The starting design is an antibody Fv modelled against a heavy-metal-associated domain-containing protein from Bacteroidota. Experiments play no part here: every structure and every effect on binding is a computational prediction.

Target: MENKYKITGMSCGGCVSHVQKALSNVQGVSKVEVNLQDKSATIEMTKPIPLAVFKDALGNYGIENL

Starting design: VH: QVQLQESGPGLVKPSETLSLTCTVSGGYSRNYEYSWVRQPPGKGLEWIGYIFQAGITDYNPSLKSRLTISVDMSKSQFSLTLSSATAADTAVYYCARLDGGPSDDLKVYWGQGTLVTVSS VL: DIVMTQSPLSLPVTPGEPASISCRSSQSLLSKNGGTFLAWYLQKPGQSPQLLIYLVSNRASGVPDRFSGSGSGTDFTLKISRVEAEDVGVYYCMQDTQIPYTFGQGTRLEIK

Numbering is sequential along each chain. Binder residues are marked VH or VL, and the others belong to the target. VH CDR1 and CDR2 lie against the helix bearing H18 and K21 and reach the loop around N60. VH CDR3 and VL meet the stretch from G9 to V16, with VL CDR1 extending to V34 and L36. The starting design is the first running best.

Is binding predicted to be better with VH E33->T + VH I56->Q + VH G101->H? VH E33 hydrogen-bonds to and packs against H18, VH I56 rests on K21, and VH G101 skims G9 and N60.

Result: No, about the same. Threonine keeps the bond to H18, glutamine only brushes K21, and histidine makes a backbone bond with G9. Gains and losses may cancel.

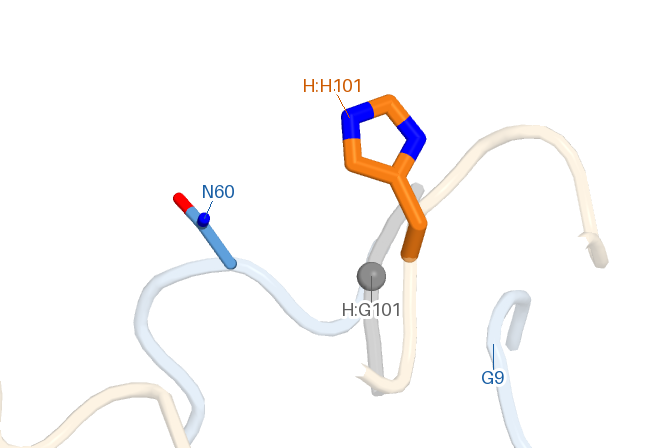
VH G101->H near target G9 and N60, with the old side chain gray, the new one orange and target residues blue. Throughout, dashed lines are the polar contacts of just the one model drawn; a bond that most other predictions lack is treated as absent in the text.

What happens to predicted binding in the VH E33->D variant? The glutamate bonds to and lies against H18.

Result: It likely goes up, and this becomes the running best. Aspartate makes the same contacts, so they do not explain the gain. Perhaps the shorter acid holds the histidine with less flexibility to lose.

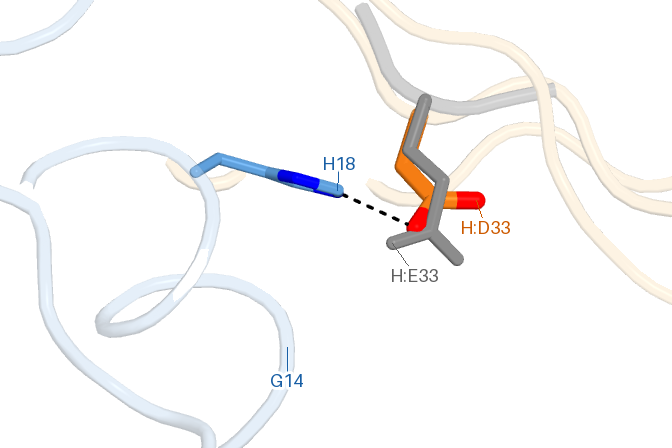
VH E33->D with target G14 and H18.

Does VH L106->K + VL N33->A + VL F37->L tend to improve or spoil modelled binding? VH L106 packs on C12, VL N33 bonds to the V34 and L36 backbone, and VL F37 covers C12, G13, V16 and L36.

Result: It tends to spoil it badly. No reliable pose emerges, so new contacts cannot be read. Adding a charge and shrinking a ring beside the same nonpolar patch is a plausible cause.

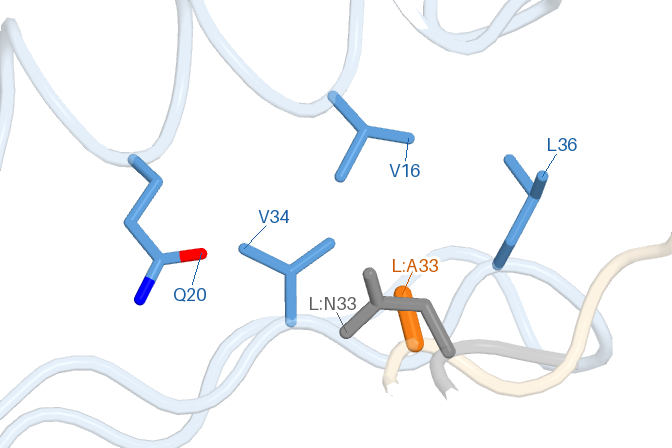
VL N33->A with target V16, Q20, V34 and L36.

Is the VH Y28->F + VH D33->H + VL F37->M variant expected to bind less well than the running best? VH Y28 has no stable contact, VH D33 bonds to H18, and VL F37 covers the patch around V16.

Result: Yes, far less well. Histidine packs on G14 and H18 without the hydrogen bond, and methionine misses V16. VH Y50 also stops packing on H18. Losing either the acid or the ring could be responsible.

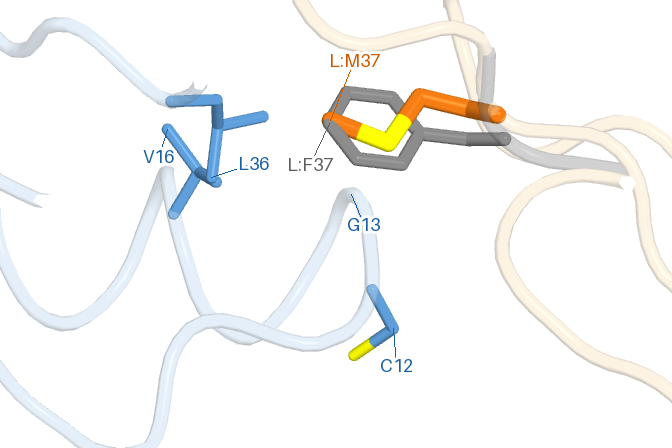
VL F37->M with target C12, G13, V16 and L36.

Could VH D105->V give the binder a tighter predicted hold? The aspartate only grazes S11.

Result: No, the hold stays similar. Valine grazes S11 too, so this side chain probably contributes little. New packing by VH D104 on T8 and VL Y101 on G14 brings no clear benefit.

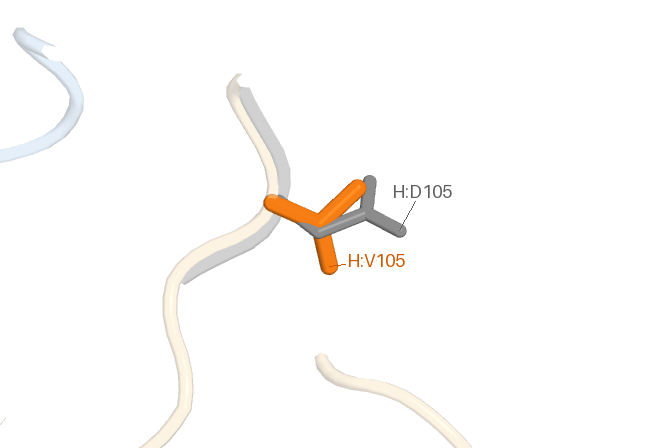
VH D105->V, with no target residue near enough to draw.

Does the modelled binder do better with VH R30->Y? The arginine makes no lasting contact with the target.

Result: No, about the same. Tyrosine just reaches D56, probably too lightly for its ring to bury useful surface.

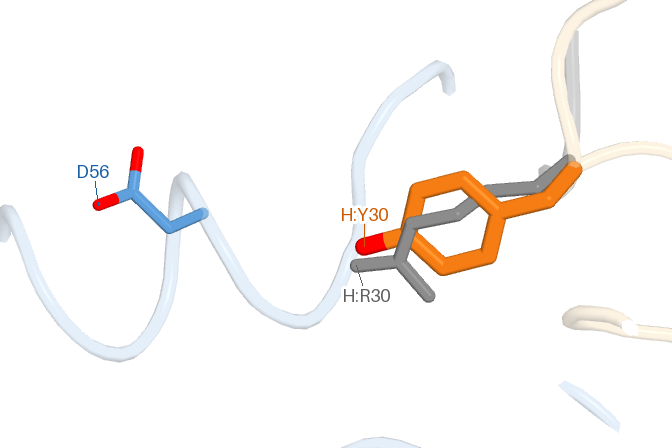
VH R30->Y with target D56.

What happens to computed binding with VH F52->G + VL G35->S + VL Y54->R? VH F52 packs on H18 and Y61, VL G35 brushes L36, and the framework residue VL Y54 lies on S11.

Result: It likely falls a long way. Glycine hardly meets H18, while serine and arginine keep their predecessors' contacts. VH Q53 loses its bond to the A57 backbone. Removing the ring against H18 and Y61 is the likeliest cause, though it is not isolated.

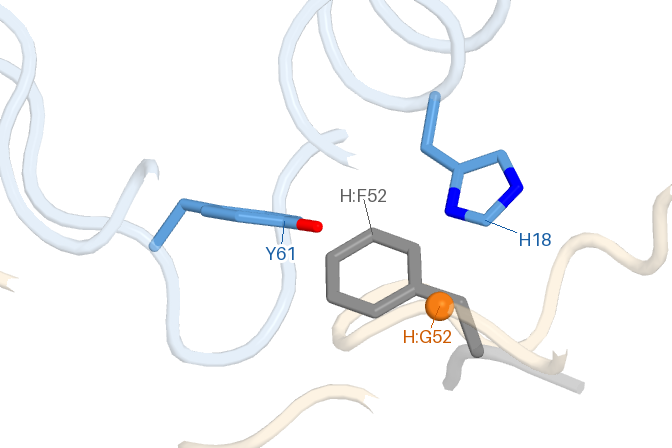
VH F52->G with target H18 and Y61, the old binder overlaid on the new pose.

Would VH Y32->I + VH F52->I + VL Y54->D tend to help or harm predicted binding? These aromatic residues pack, respectively, on N60, on H18 and Y61, and on S11.

Result: It tends to harm it. The isoleucines keep N60 and H18, but Y61 is lost and aspartate scarcely reaches S11. New hydrogen bonds from VH N31 and VH Y50 apparently cannot replace the broad faces of the rings.

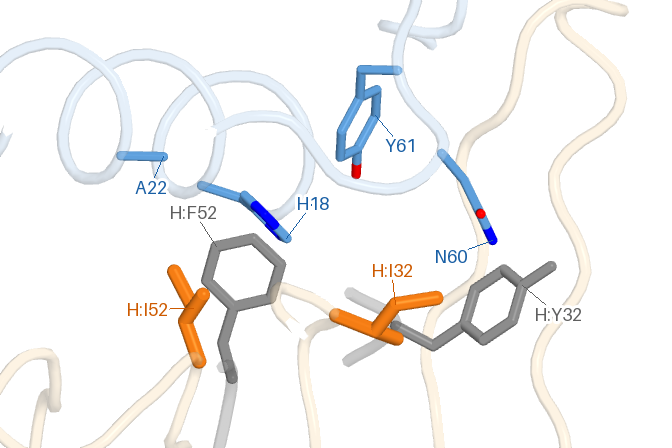
VH F52->I + VH Y32->I with target H18, A22, N60 and Y61.

Is the VH L106->G variant predicted to bind less well than the running best? The leucine sits against C12.

Result: Yes, much less well. Glycine leaves C12 and only skims S11. The salt bridge from VH D104 to K39 disappears, as does VH I56's packing on K21. This lone change suggests that leucine both covers the cysteine and steadies CDR3.

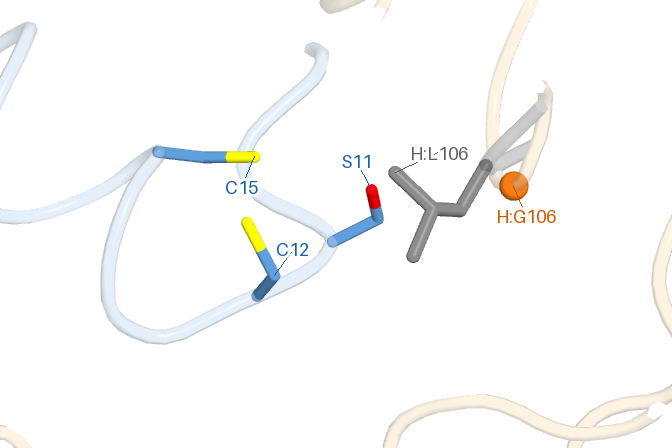
VH L106->G with target S11, C12 and C15.

Could VH S29->N tighten the modelled hold on the target? The serine makes glancing contact with N60.

Result: No, the hold stays similar. Asparagine does hydrogen-bond to N60, but a bond at the edge of an interface may merely replace one to water.

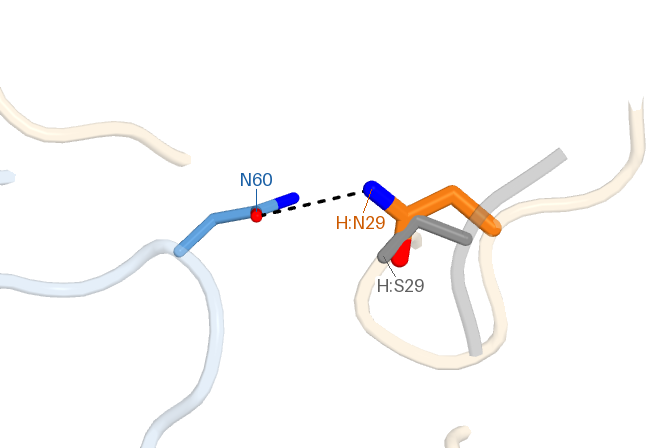
VH S29->N with target N60.

Is the target expected to be bound better with VH D58->N + VH G101->S + VH D104->N? VH D58 forms a salt bridge with K21, and VH G101 skims G9. VH D104 pairs with K39 and hydrogen-bonds to G9 and S11.

Result: No, worse. Both salt bridges vanish, although VH N104 keeps the hydrogen bonds and serine adds a backbone bond with G9. The lysines seem to favor charged partners over neutral amides, but the changes cannot be separated.

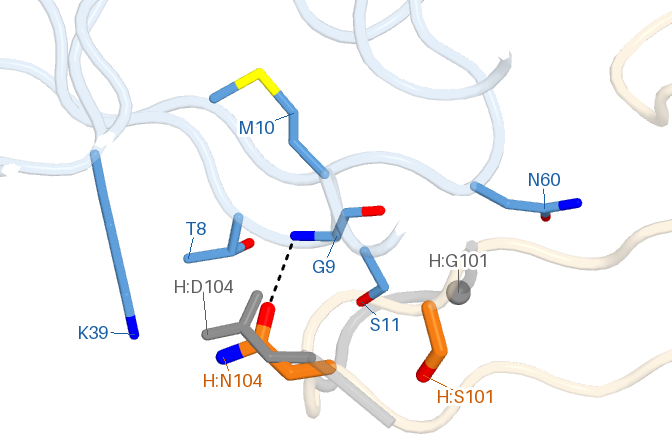
VH D104->N + VH G101->S with target G9, S11, K39 and N60.

What happens to predicted binding in the VH S29->D + VH G100->F + VL K32->R variant? VH S29 grazes N60, VH G100 lightly meets G9, C15 and Y61, and VL K32 has no stable contact.

Result: It likely goes up, giving a new running best. Phenylalanine packs on C15, H18 and Y61, aspartate bonds to N60, and arginine makes no steady contact. Since asparagine's bond to N60 did not help, the ring filling unused space is the likelier source, though this is unproven.

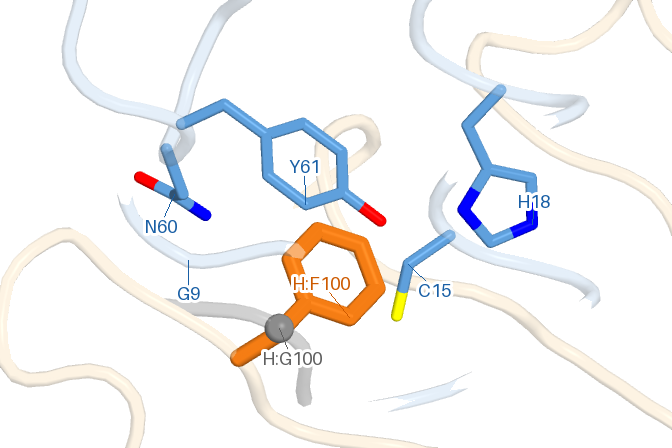
VH G100->F with target C15, H18, N60 and Y61.

Does VH F52->Y + VH P102->G + VL L55->I tend to improve or spoil computed binding? VH F52 rests on H18 and Y61, VH P102 brushes T8 and N60, and VL L55 packs on S11.

Result: It tends to spoil it badly. Tyrosine keeps H18 but loses Y61, while the other positions retain similar contacts. That seems little for so large a drop. The hydroxyl may fit poorly, or glycine may loosen CDR3.

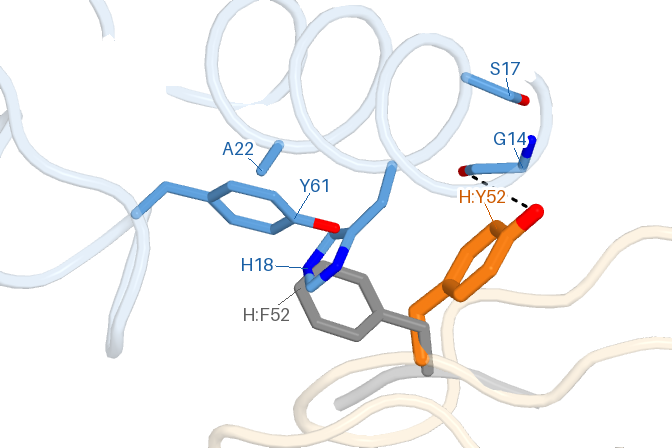
VH F52->Y with target G14, S17, H18 and Y61.

Is the VH Y32->L + VL S31->D + VL G34->L variant modelled as binding less well than the running best? VH Y32 packs on N60, while VL S31 and VL G34 lie lightly against L36.

Result: Yes, far less well. VH L32 hardly reaches N60, and VL D31 only brushes Q37. VL L34 gains V16, but VL N33 stops packing on V34 and VL D96 loses contacts with C12 and G14. Bulk in place of glycine may distort VL CDR1, compounding the loss of the tyrosine.

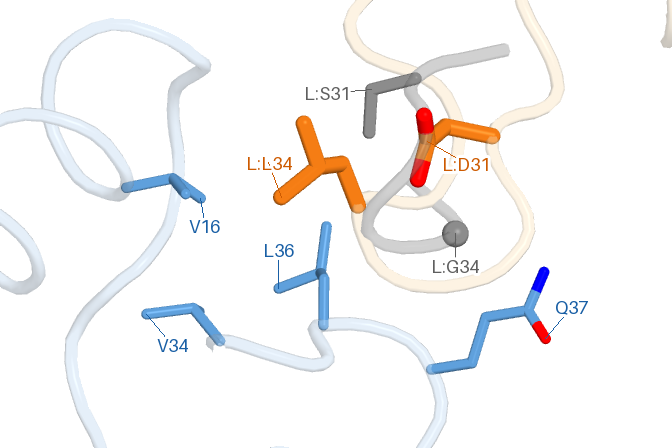
VL G34->L + VL S31->D with target V16, V34, L36 and Q37.

Could VH Y28->F + VH R30->I + VH N31->G give a tighter predicted hold? VH Y28 and VH R30 have no steady contacts. VH N31 packs on G59 and N60 and bonds to N60 through its backbone.

Result: Yes, a tighter hold, and this becomes the running best. Glycine adds a backbone-to-backbone bond with N60, while the other changed residues still make no steady contact. VH Q53 gains D56 and G59, and VH F100 trades C15 and H18 for N60. Glycine may let the loops settle closer, though its companions could also shape CDR1.

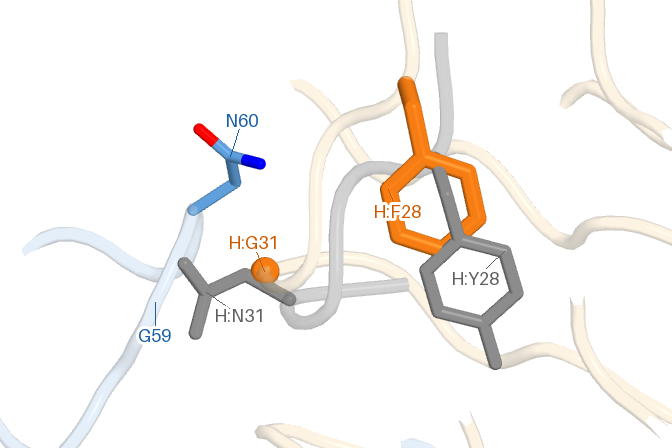
VH N31->G + VH Y28->F with target G59 and N60.

Is binding predicted to be better with VL N33->I? The asparagine packs on V16 and V34, bonds to the V34 backbone, and pairs its own backbone with that of L36.

Result: No, about the same. Isoleucine keeps everything except the bond to V34. That bond appears dispensable when a nonpolar side chain fits against the valines.

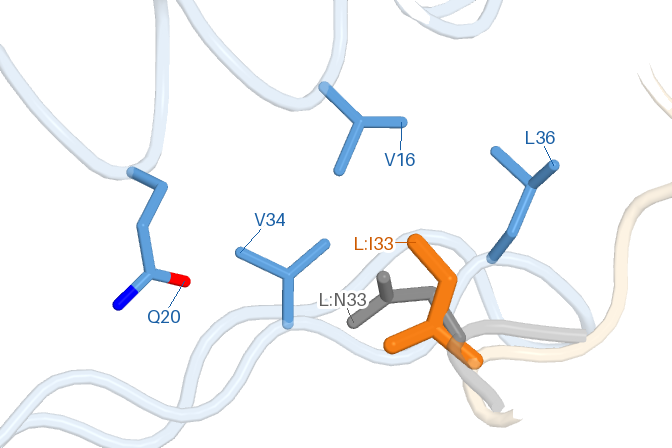
VL N33->I with target V16, Q20, V34 and L36.

What happens to modelled binding with VH Y50->S + VH P102->L + VL Y54->E? VH Y50 packs on H18, VH P102 grazes T8, and VL Y54 rests on S11.

Result: It likely goes down. Serine hydrogen-bonds to H18 instead of packing, leucine remains peripheral, and glutamate scarcely meets S11. VH G31 also loses a bond to N60. Polar contacts again seem a poor exchange for aromatic surface.

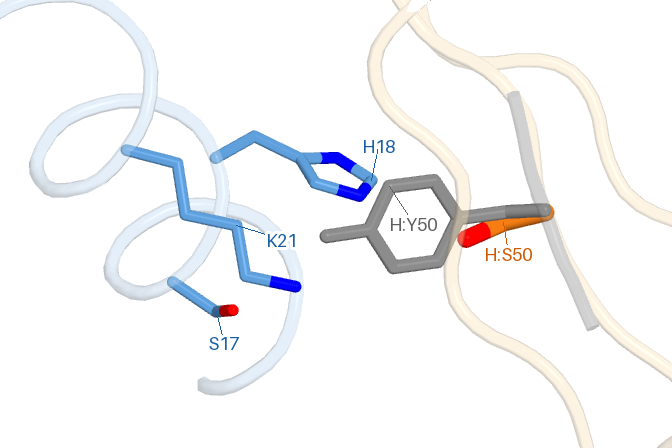
VH Y50->S with target S17, H18 and K21.

Would VH Q53->G + VH L98->R + VL F37->D tend to help or harm predicted binding? VH Q53 bonds to the D56 and A57 backbone and packs on G59. VH L98 brushes C12, and VL F37 covers C12, G13, V16 and L36.

Result: It tends to harm it greatly. Glycine has no stable contact, arginine only skims C12 and G14, and aspartate keeps just G13. Charges beside a nonpolar patch are probably costly, as may be the lost glutamine bonds.

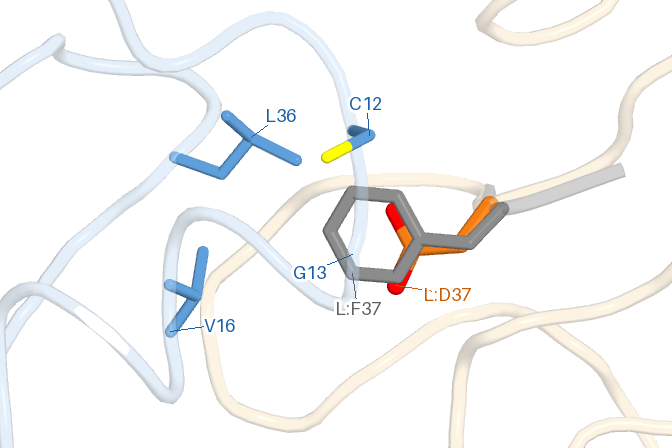
VL F37->D with target C12, G13, V16 and L36.

The overall best carries VH Y28->F + VH S29->D + VH R30->I + VH N31->G + VH E33->D + VH G100->F + VL K32->R. It is predicted to bind far better than the starting design, with a confidently modelled interface.

Final design: VH: QVQLQESGPGLVKPSETLSLTCTVSGGFDIGYDYSWVRQPPGKGLEWIGYIFQAGITDYNPSLKSRLTISVDMSKSQFSLTLSSATAADTAVYYCARLDFGPSDDLKVYWGQGTLVTVSS VL: DIVMTQSPLSLPVTPGEPASISCRSSQSLLSRNGGTFLAWYLQKPGQSPQLLIYLVSNRASGVPDRFSGSGSGTDFTLKISRVEAEDVGVYYCMQDTQIPYTFGQGTRLEIK

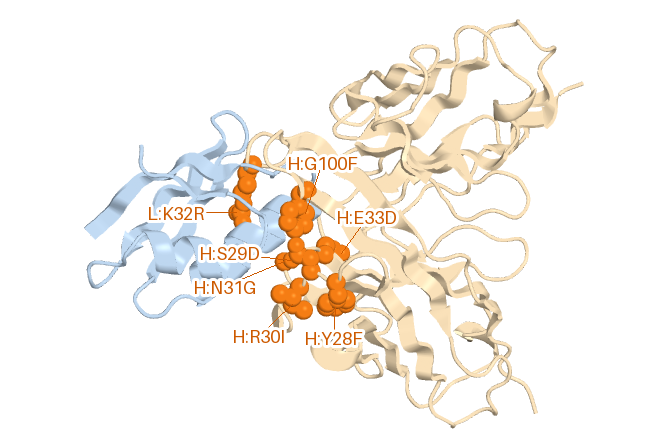
The final complex, with the target pale blue, the binder pale orange and side chains that differ from the start as orange spheres.

The predictions favor a short acid at VH 33 for target H18, with aromatic packing from VH Y50 and VH F52. Around N60 and Y61 they favor VH Y32, VH F100 and a glycine at VH 31, with VH Q53 bonding to the nearby backbone. The target's K21 and K39 are matched by the acids VH D58 and VH D104.

The patch of C12, G13, V16 and L36 appears to want a broad nonpolar ring at VL 37, with VL D96 bonding to the G13 and G14 backbone and VL Y54 resting on S11. Leucine at VH 106 is favored over glycine, although its packing on C12 is not a prominent contact in the final model. VL 33 accepts asparagine or isoleucine, and VH 29, 30 and 105 tolerate the single changes tried.

The predictions argue against shrinking the interface rings, neutralizing the acids that face lysines, or placing charged side chains at VL 37 and VH 106. Most of these warnings come from combined changes, so they identify sensitive regions more surely than single residues. An added hydrogen bond at the rim is not by itself enough to improve predicted binding.